# Design review: a minibinder against nucleoside diphosphate kinase

The binder covers a surface of nucleoside diphosphate kinase made largely of loops and helices, where a hydrophobic patch lies alongside basic and acidic side chains. The starting design is a 71-residue minibinder that meets this surface with three helices. All structures and outcomes here are computed predictions, and none has been tested by experiment.

Target sequence: MERTFLMIKPDGVQRGLIGEIVSRFERKGLQLSAAKFILINKELAERHYEEHKGKVFYEPLLEFITSGPVFAMVWQGDNVIALTRALIGKTDSVDASPGTIRSDFAVHTNFNLIHGSDSVANAEREIAMYFTPSELVNYEHTIQRWV

Starting binder: DEEFEREYRYALELLREARRRTRDPRKLRELRQLLRDVREIRREYKENEGEYGWIDSIQDLIMYVFWLMRQ

Modelled complex:
């Protein structure tokens, strides 16, 4: 079963949106496999965003993502990466589809609430950074035959 | 693929608009560097055939442009 990494960023946490965002993925029929509420330390942020090292936005991104707690999650389901990115919505407000998380709750594009993996390879890399294998919960998803 | 190219074109448009809106030499210097950065991200995307999360890299850059213009 395909897995994705999702992370409610410090702005989404401060906005009190954890419950609303989780609810949208549950109502879509996706299966939660792990969740944790953490403060990302500098070393973890540097690993997560290592591809940005040397770019002008790198240090501000590290400062932002370490500025407050985040809610990190693993979800699974068929096409879960594409589905969750569709539920999250686009960065461009002109093209934002009504009913996406960013369209409904983001006011400014620099505070876009949530991160979702953009490929299977990146999802597995991000899962391994944030979760140990024992933190991933394997259980029967009783509605799976309906989704 | 289509998502990356759409986000890339949006980033370029945003950078052009931001450059027109500011006279601040510090912001202009950062916007020039950001233009180099977005071109590097696209080159890396093409070289890696989409293996890494390069759409996320474009989105993070876009976030920073909006932050910069609010300062």
């Amino acid at each position: 079963m395909e897995r994705t990494f999702l992370m409610i960023k410090p702005d989404g946490v401060q906005r009190g949106l954890i419950g609303e965002i989780v609810s949208r993925f549950e109502r879509k029929g996706l299966q939660l496999s792990a969740a944790k509420f953490i403060l990302i330390n500098k070393e973890l942020a540097e690993r997560h965003y290592e591809e940005h090292k040397g770019k002008v936005f790198y240090e501000p991104l590290l400062e932002f993502i370490t500025s407050g707690p985040v809610f990190a999650m693993v979800w699974q389901g068929d096409n879960v990466i594409a589905l969750t990115r569709a539920l999250i919505g686009k960065t461009d407000s002109v093209d934002a589809s009504p009913g996406t998380i960013r369209s409904d709750f983001a006011v400014h594009t620099n505070f876009n609430l949530i991160h979702g993996s953009d490929s299977v390879a990146n999802a597995e890399r991000e899962i391994a950074m944030y979760f140990t294998p024992s933190e991933l919960v394997n259980y029967e998803h009783t509605i799976q035959r309906w989704v | 693929d289509e998502e990356f190219e759409r986000e890339y074109r949006y980033a370029l448009e945003l950078l052009r608009e931001a450059r027109r809106r500011t006279r601040d030499p510090r912001k202009l210097r950062e916007l020039r560097q950001l233009l180099r950065d977005v071109r590097e991200i696209r080159r890396e995307y093409k070289e890696n055939e989409g293996e890494y999360g390069w759409i996320d890299s474009i989105q993070d850059l876009i976030m920073y442009v909006f932050w910069l213009m609010r300062q």

At the outset, binder helix 1 lies against target Arg85 and Lys90 to Asp92, and helix 2 covers target Lys55 to Phe57. Helix 3 runs from target Asp118, past Phe57, to the loop around His108. Each variant makes one substitution in the reference, the best design so far, and is compared with it. Only improvements are carried forward.

## The rim and the face of helix 3

The first variant is Glu40Asp, and its predicted binding holds. In helix 2, binder Glu40 only grazes target Lys55. Aspartate keeps the charge on a shorter side chain and has no stable partner, which suggests that the original contact contributes little. The reference is unchanged.

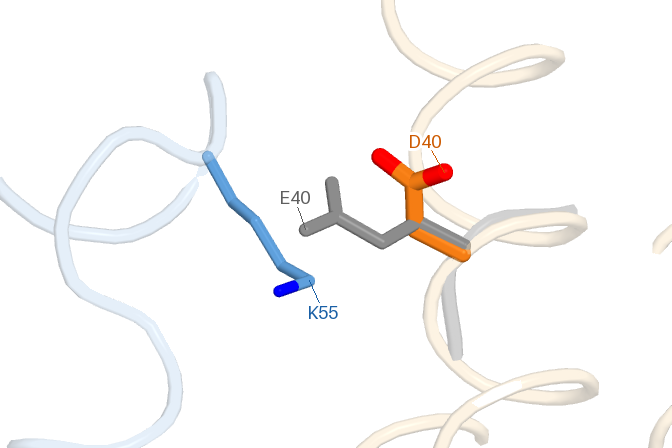
Glu40Asp beside target Lys55, with the old side chain in gray, the new one in orange and the target in blue. Here and below, any dashes link polar atoms that lie close in one sampled model; some don't hold up in repeat predictions, and the text doesn't count them.

Should Arg70Ala be made, recognition of the target is expected to continue essentially unaltered. Binder Arg70, at the end of helix 3, rests against target His108. Alanine gives up that contact, and binder Trp54 also leaves target Glu51. Neither contact appears essential here.

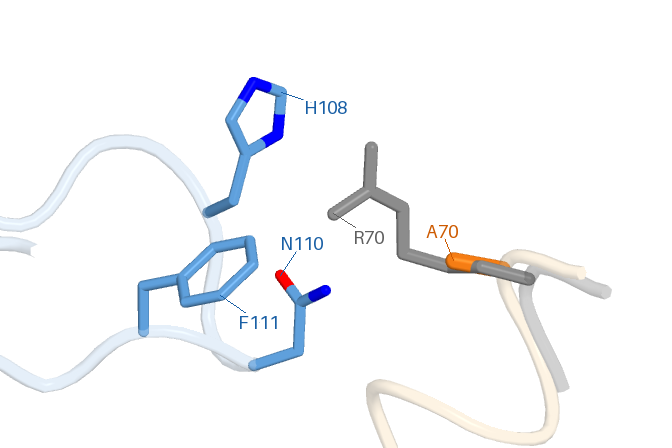
Arg70Ala with target His108, Asn110 and Phe111.

Gln59Trp registers as a predicted regression from the reference. Binder Gln59, in helix 3, lies against target Thr91, whereas tryptophan meets target Phe111 and the whole binder shifts. New contacts form with target Ile101, Phe105 and His108, but binder Glu7 loses its hydrogen bond to target Thr91 and binder Tyr10 leaves target Asp92. The indole is probably too bulky for the original seating. Glutamine stays.

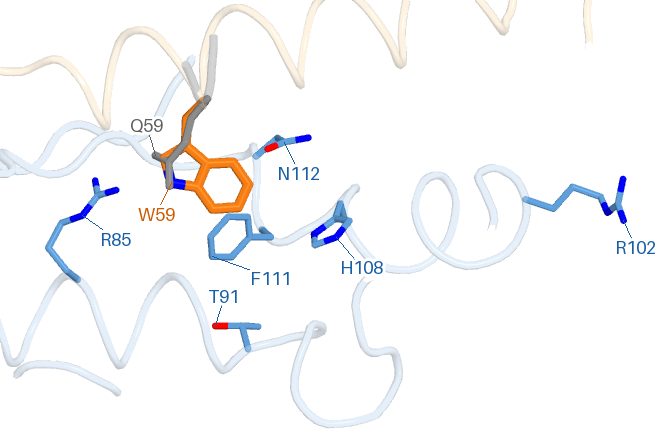
Gln59Trp among target Arg85, Thr91, Arg102 and Phe111.

For Arg6Leu, predicted affinity is about the same. In helix 1, binder Arg6 touches target Lys90, bringing positive charges together. Leucine removes the repulsion but also the packing. The effects may cancel, or both may be small, and the substitution is not adopted.

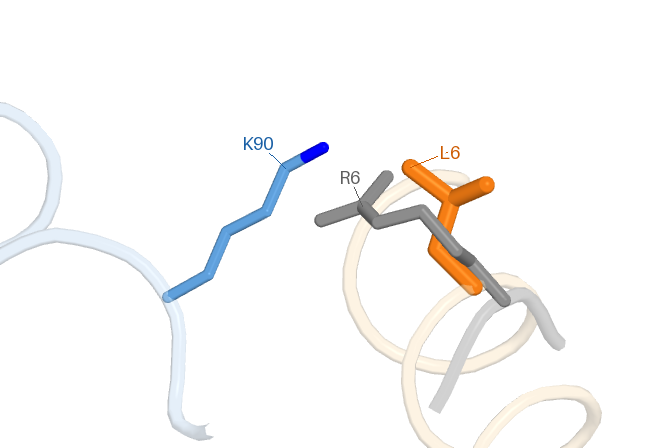
Arg6Leu beside target Lys90.

Next to the reference, the Ser57Asp variant is predicted to bind worse. Binder Ser57, early in helix 3, makes only glancing contact with target Glu51, His52 and Phe57. Aspartate presses against target His52 and hydrogen-bonds to it, but also places a negative charge near target Glu51. That repulsion plausibly outweighs the new bond, and serine remains.

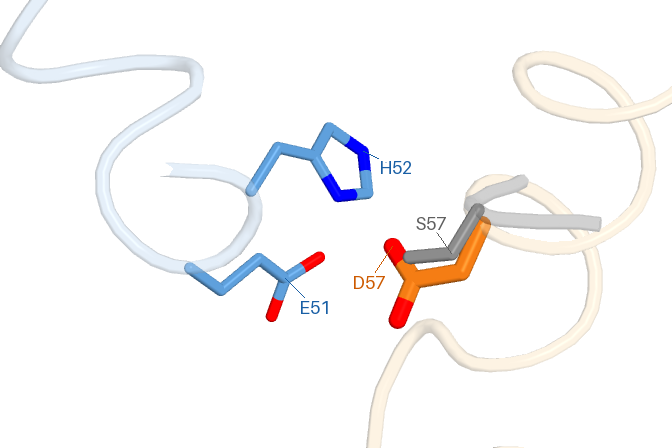
Ser57Asp with target Glu51 and His52.

## Helix 3 and the loop leading into it

With Gly53Asn, modelled binding holds. Binder Gly53, in the loop before helix 3, brushes target Asp118 and Asn122. Asparagine settles against Asp118, and binder Tyr52 gains contacts with target Glu50 and Glu51. However, binder Ile55 loses its packing and backbone hydrogen bond with target Asp118. This looks like an even exchange, and glycine is retained.

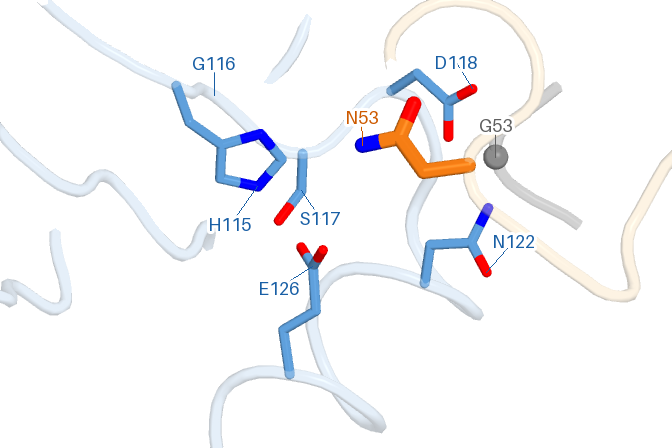
Gly53Asn near target His115, Asp118, Asn122 and Glu126.

Should Asp56Pro be made, recognition of the target is predicted to improve. Binder Asp56, in the first turn of helix 3, forms a salt bridge with target Arg85 but sits close to the target's acidic Asp118 and Glu126. Proline keeps the packing against target His115 and Asp118 while giving up the salt bridge and a backbone hydrogen bond to Asp118. Elsewhere, binder Glu3 gains packing against target Arg85, and the backbone of binder Gly50 bonds to target Ser119.

Relief of charge repulsion is a likely contributor. Proline also suits a helix's first turn, where it restricts the backbone without interrupting helical hydrogen bonds. This variant becomes the reference.

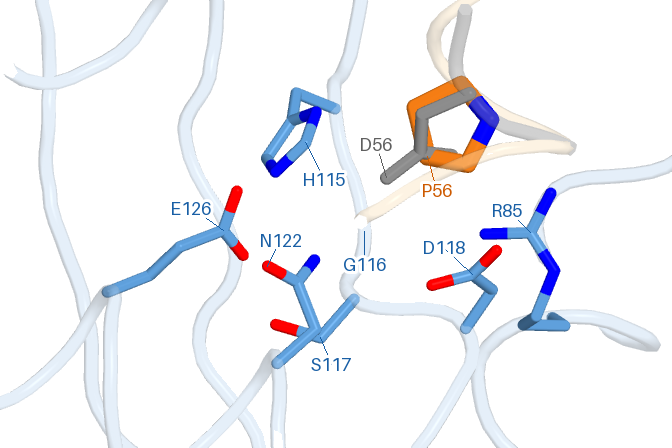
Asp56Pro among target Arg85, His115, Asp118 and Glu126.

Met63Gly registers no appreciable change in predicted binding. Midway along helix 3, binder Met63 lies against target Phe64, Phe111 and Asn112, a region that glycine scarcely reaches. Meanwhile, binder Glu44 gains a salt bridge to target Lys55, and binder Trp54 and Gln59 regain packing against target Glu51 and Thr91, respectively. These gains may offset the missing side chain. Methionine stays.

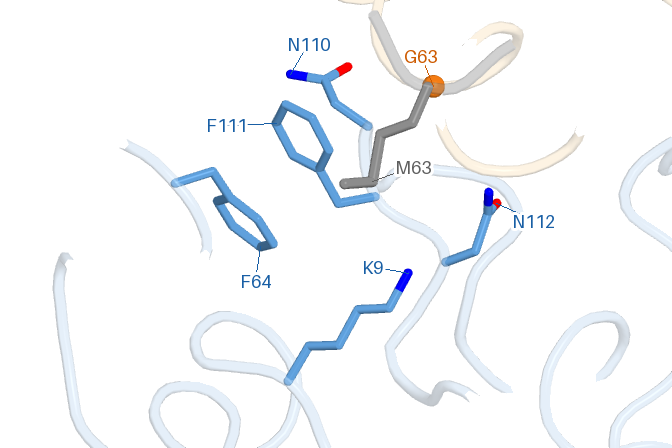
Met63Gly with target Phe64, Asn110, Phe111 and Asn112.

For Tyr52Asp, predicted affinity is compromised. Binder Tyr52, in the loop, lightly touches target Glu51, Asp118 and Asn122. Aspartate forms a salt bridge with target Arg125, and the backbone of binder Gly53 bonds to target Asp118. However, binder Gly50 loses its bond to target Ser119, and binder Glu3 its packing against target Arg85. The charge pair may draw the loop into a less favorable arrangement. Tyrosine is retained.

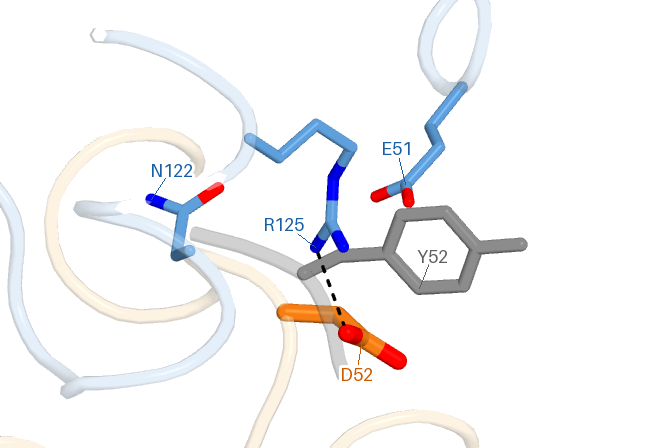
Tyr52Asp near target Glu51, Asn122 and Arg125.

Compared with the reference, the Gly50Leu variant is expected to bind about equally well. The backbone hydrogen bond from binder Gly50 to target Ser119 disappears, and leucine finds no lasting contact. This loop bond therefore seems dispensable, so its loss alone is unlikely to explain the Tyr52Asp result. The reference stands.

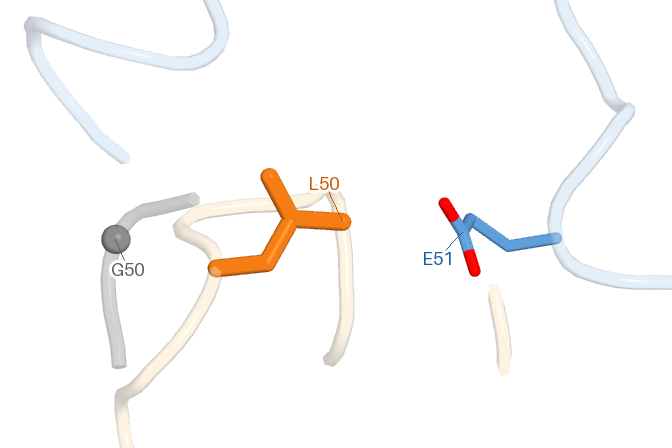
Gly50Leu near target Glu51, with the old binder laid onto the new pose.

With Pro56His, modelled binding worsens sharply. Histidine keeps proline's contacts with target His115 and Asp118, extends to Gly116 and Ser117, and hydrogen-bonds to Asp118 and the Gly116 backbone. Elsewhere, binder Asp60 exchanges a salt bridge with target Lys9 for a hydrogen bond to target His52. The binder's Glu3 and Gly50 contacts that arrived with proline also vanish. Since both aspartate and histidine fare worse than proline, a compact, rigid residue seems to matter more here than polar bonds. Proline stays.

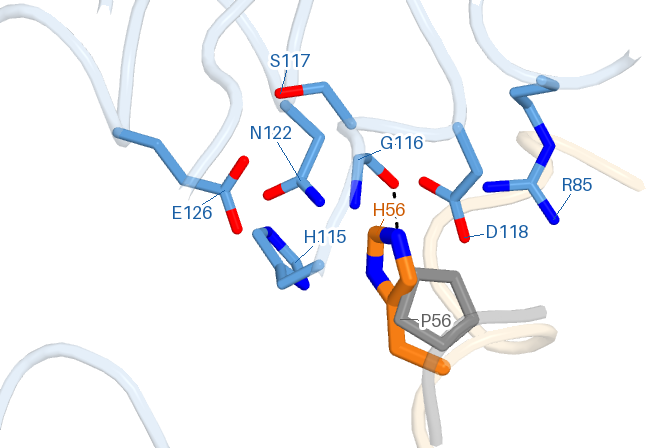
Pro56His with target His115, Gly116, Ser117 and Asp118.

Should Gln59Glu be made, recognition of the target is expected to improve. In the current reference, binder Gln59 hydrogen-bonds to target Arg85, Thr91 and Arg102. Glutamate has nearly the same shape and replaces these bonds with salt bridges to both arginines. Together with the tryptophan result, this suggests a basic site that rewards negative charge without added bulk. The reference now carries Asp56Pro + Gln59Glu.

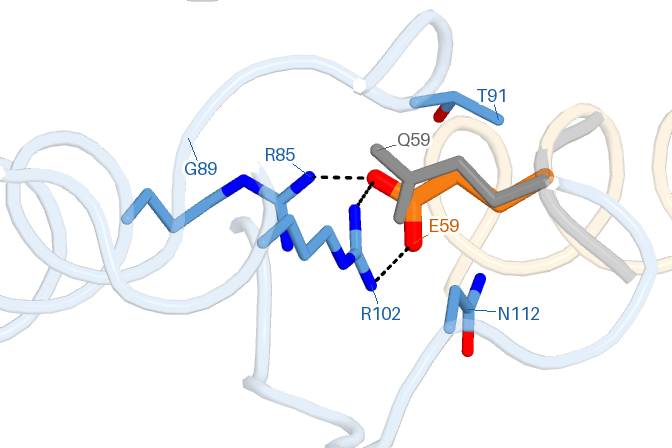
Gln59Glu among target Arg85, Thr91 and Arg102.

Gly53Asn, made in this new reference, registers as a predicted regression. Binder Gly53 now has a backbone hydrogen bond to target Asn122. Asparagine preserves it, rests against Asn122, and adds bonds to target Glu126 and the Asp118 backbone. These contacts do not explain the decline. The substitution was neutral in the starting design, so the loop may now depend more on glycine's conformational freedom. Glycine stays.

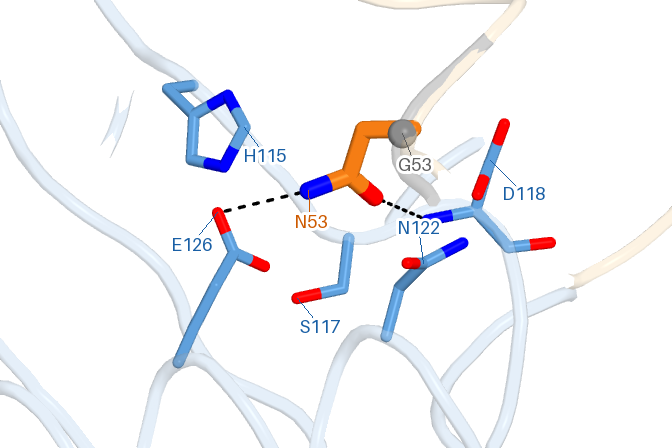
Gly53Asn with target Asp118, Asn122 and Glu126.

## The hydrophobic patch and the interface edges

For Leu61Tyr, predicted affinity is severely compromised. Binder Leu61, in helix 3, sits against target Phe57. Tyrosine keeps that contact and also reaches target His52, but binder Asp60 loses its own contact with target Phe57. The larger ring may crowd the patch or bury its hydroxyl without a partner, although the contacts alone hardly account for so large a drop. Leucine is retained.

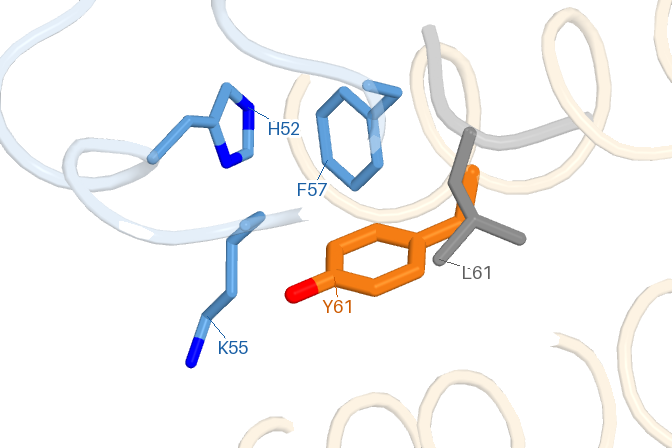
Leu61Tyr beside target His52, Lys55 and Phe57.

Next to the reference, the Glu40Ala variant is predicted to bind about equally well. Alanine removes both the charge of binder Glu40 and its marginal contact with target Lys55. As with aspartate earlier, the result suggests that this helix 2 position does little at the interface. The reference is unchanged.

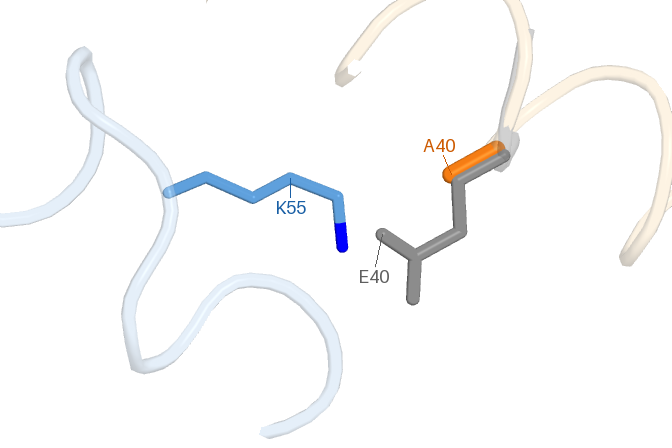
Glu40Ala beside target Lys55.

With Ile55Thr, computed binding holds. At the start of binder helix 3, both residues lie against target Asp118 and hydrogen-bond to it through their backbone. Binder Tyr52 also gains contact with target Glu50, without evident benefit. Threonine is branched like isoleucine, which may be enough to preserve the fit. Isoleucine stays.

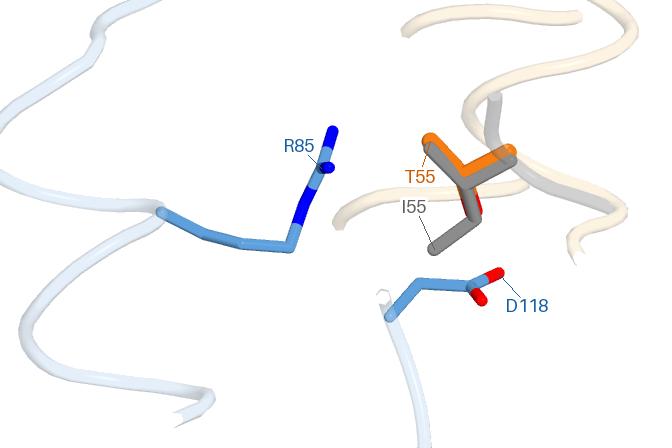
Ile55Thr with target Arg85 and Asp118.

Should Asp60Thr be made, recognition of the target is predicted to deteriorate. In the middle of binder helix 3, both residues touch target Phe57 and Leu61, so packing does not explain the difference. Binder Asp60 pairs with target Lys9 in an earlier reference, hinting that its charge matters, but that salt bridge is not established in the current one. Aspartate is retained.

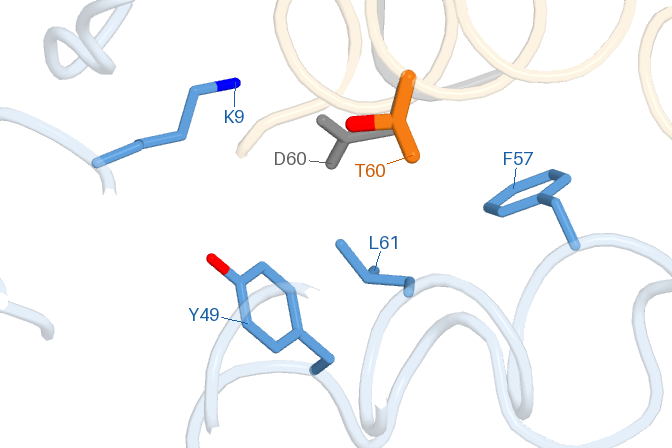
Asp60Thr among target Lys9, Tyr49, Phe57 and Leu61.

Arg70Ala, repeated in the current reference, registers no appreciable change in predicted binding. The end of binder helix 3 again loses contact with target His108, while binder Met63 gains packing against target Phe111. A neutral result in both backgrounds suggests that the arginine is optional. The substitution is not carried forward.

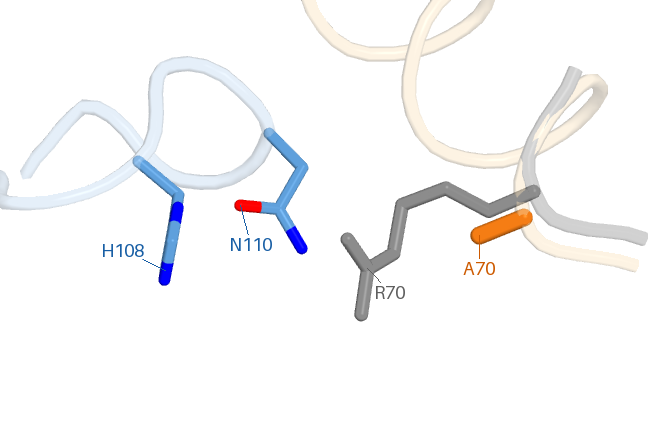
Arg70Ala beside target His108 and Asn110.

## The whole interface

The best design is Asp56Pro + Gln59Glu. It is predicted to bind far better than the starting design, and its interface is modelled with confidence.

Final binder: DEEFEREYRYALELLREARRRTRDPRKLRELRQLLRDVREIRREYKENEGEYGWIPSIEDLIMYVFWLMRQ

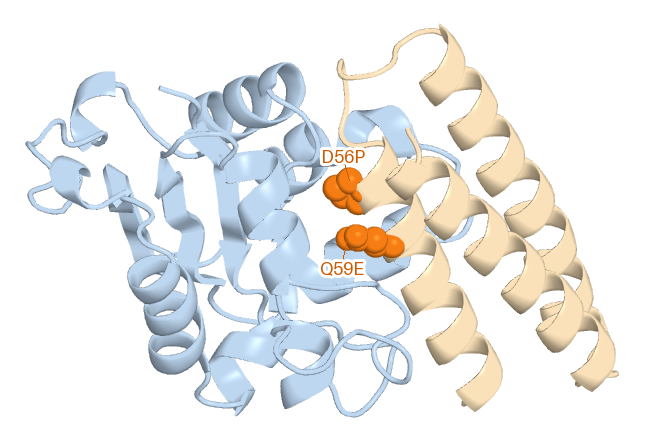
The final complex, with the target in pale blue, the binder in pale orange and the Asp56Pro + Gln59Glu side chains as orange spheres.

The predictions favor a binder anchored by the first half of helix 3. They prefer compact, uncharged proline at binder position 56, against target His115 and Asp118, and glutamate at binder position 59, paired with target Arg85 and Arg102. Over target Phe57, they favor keeping the binder's Asp60 and aliphatic Leu61. The binder's small, neutral Ser57 and its loop residues Tyr52 and Gly53 are also worth preserving. Binder Leu34 and Tyr64 help cover target Val56 and Phe57, though no variant tests their contribution.

Binder positions 6, 40, 50, 55, 63 and 70 tolerate the individual substitutions tried, with no predicted gain. The predictions argue against bulky rings at binder positions 56, 59 and 61, and against aspartate at 52, 56 and 57, near the target's acidic residues. They favor side chains that match the local size and charge, since several variants add hydrogen bonds or a salt bridge and are still expected to bind worse.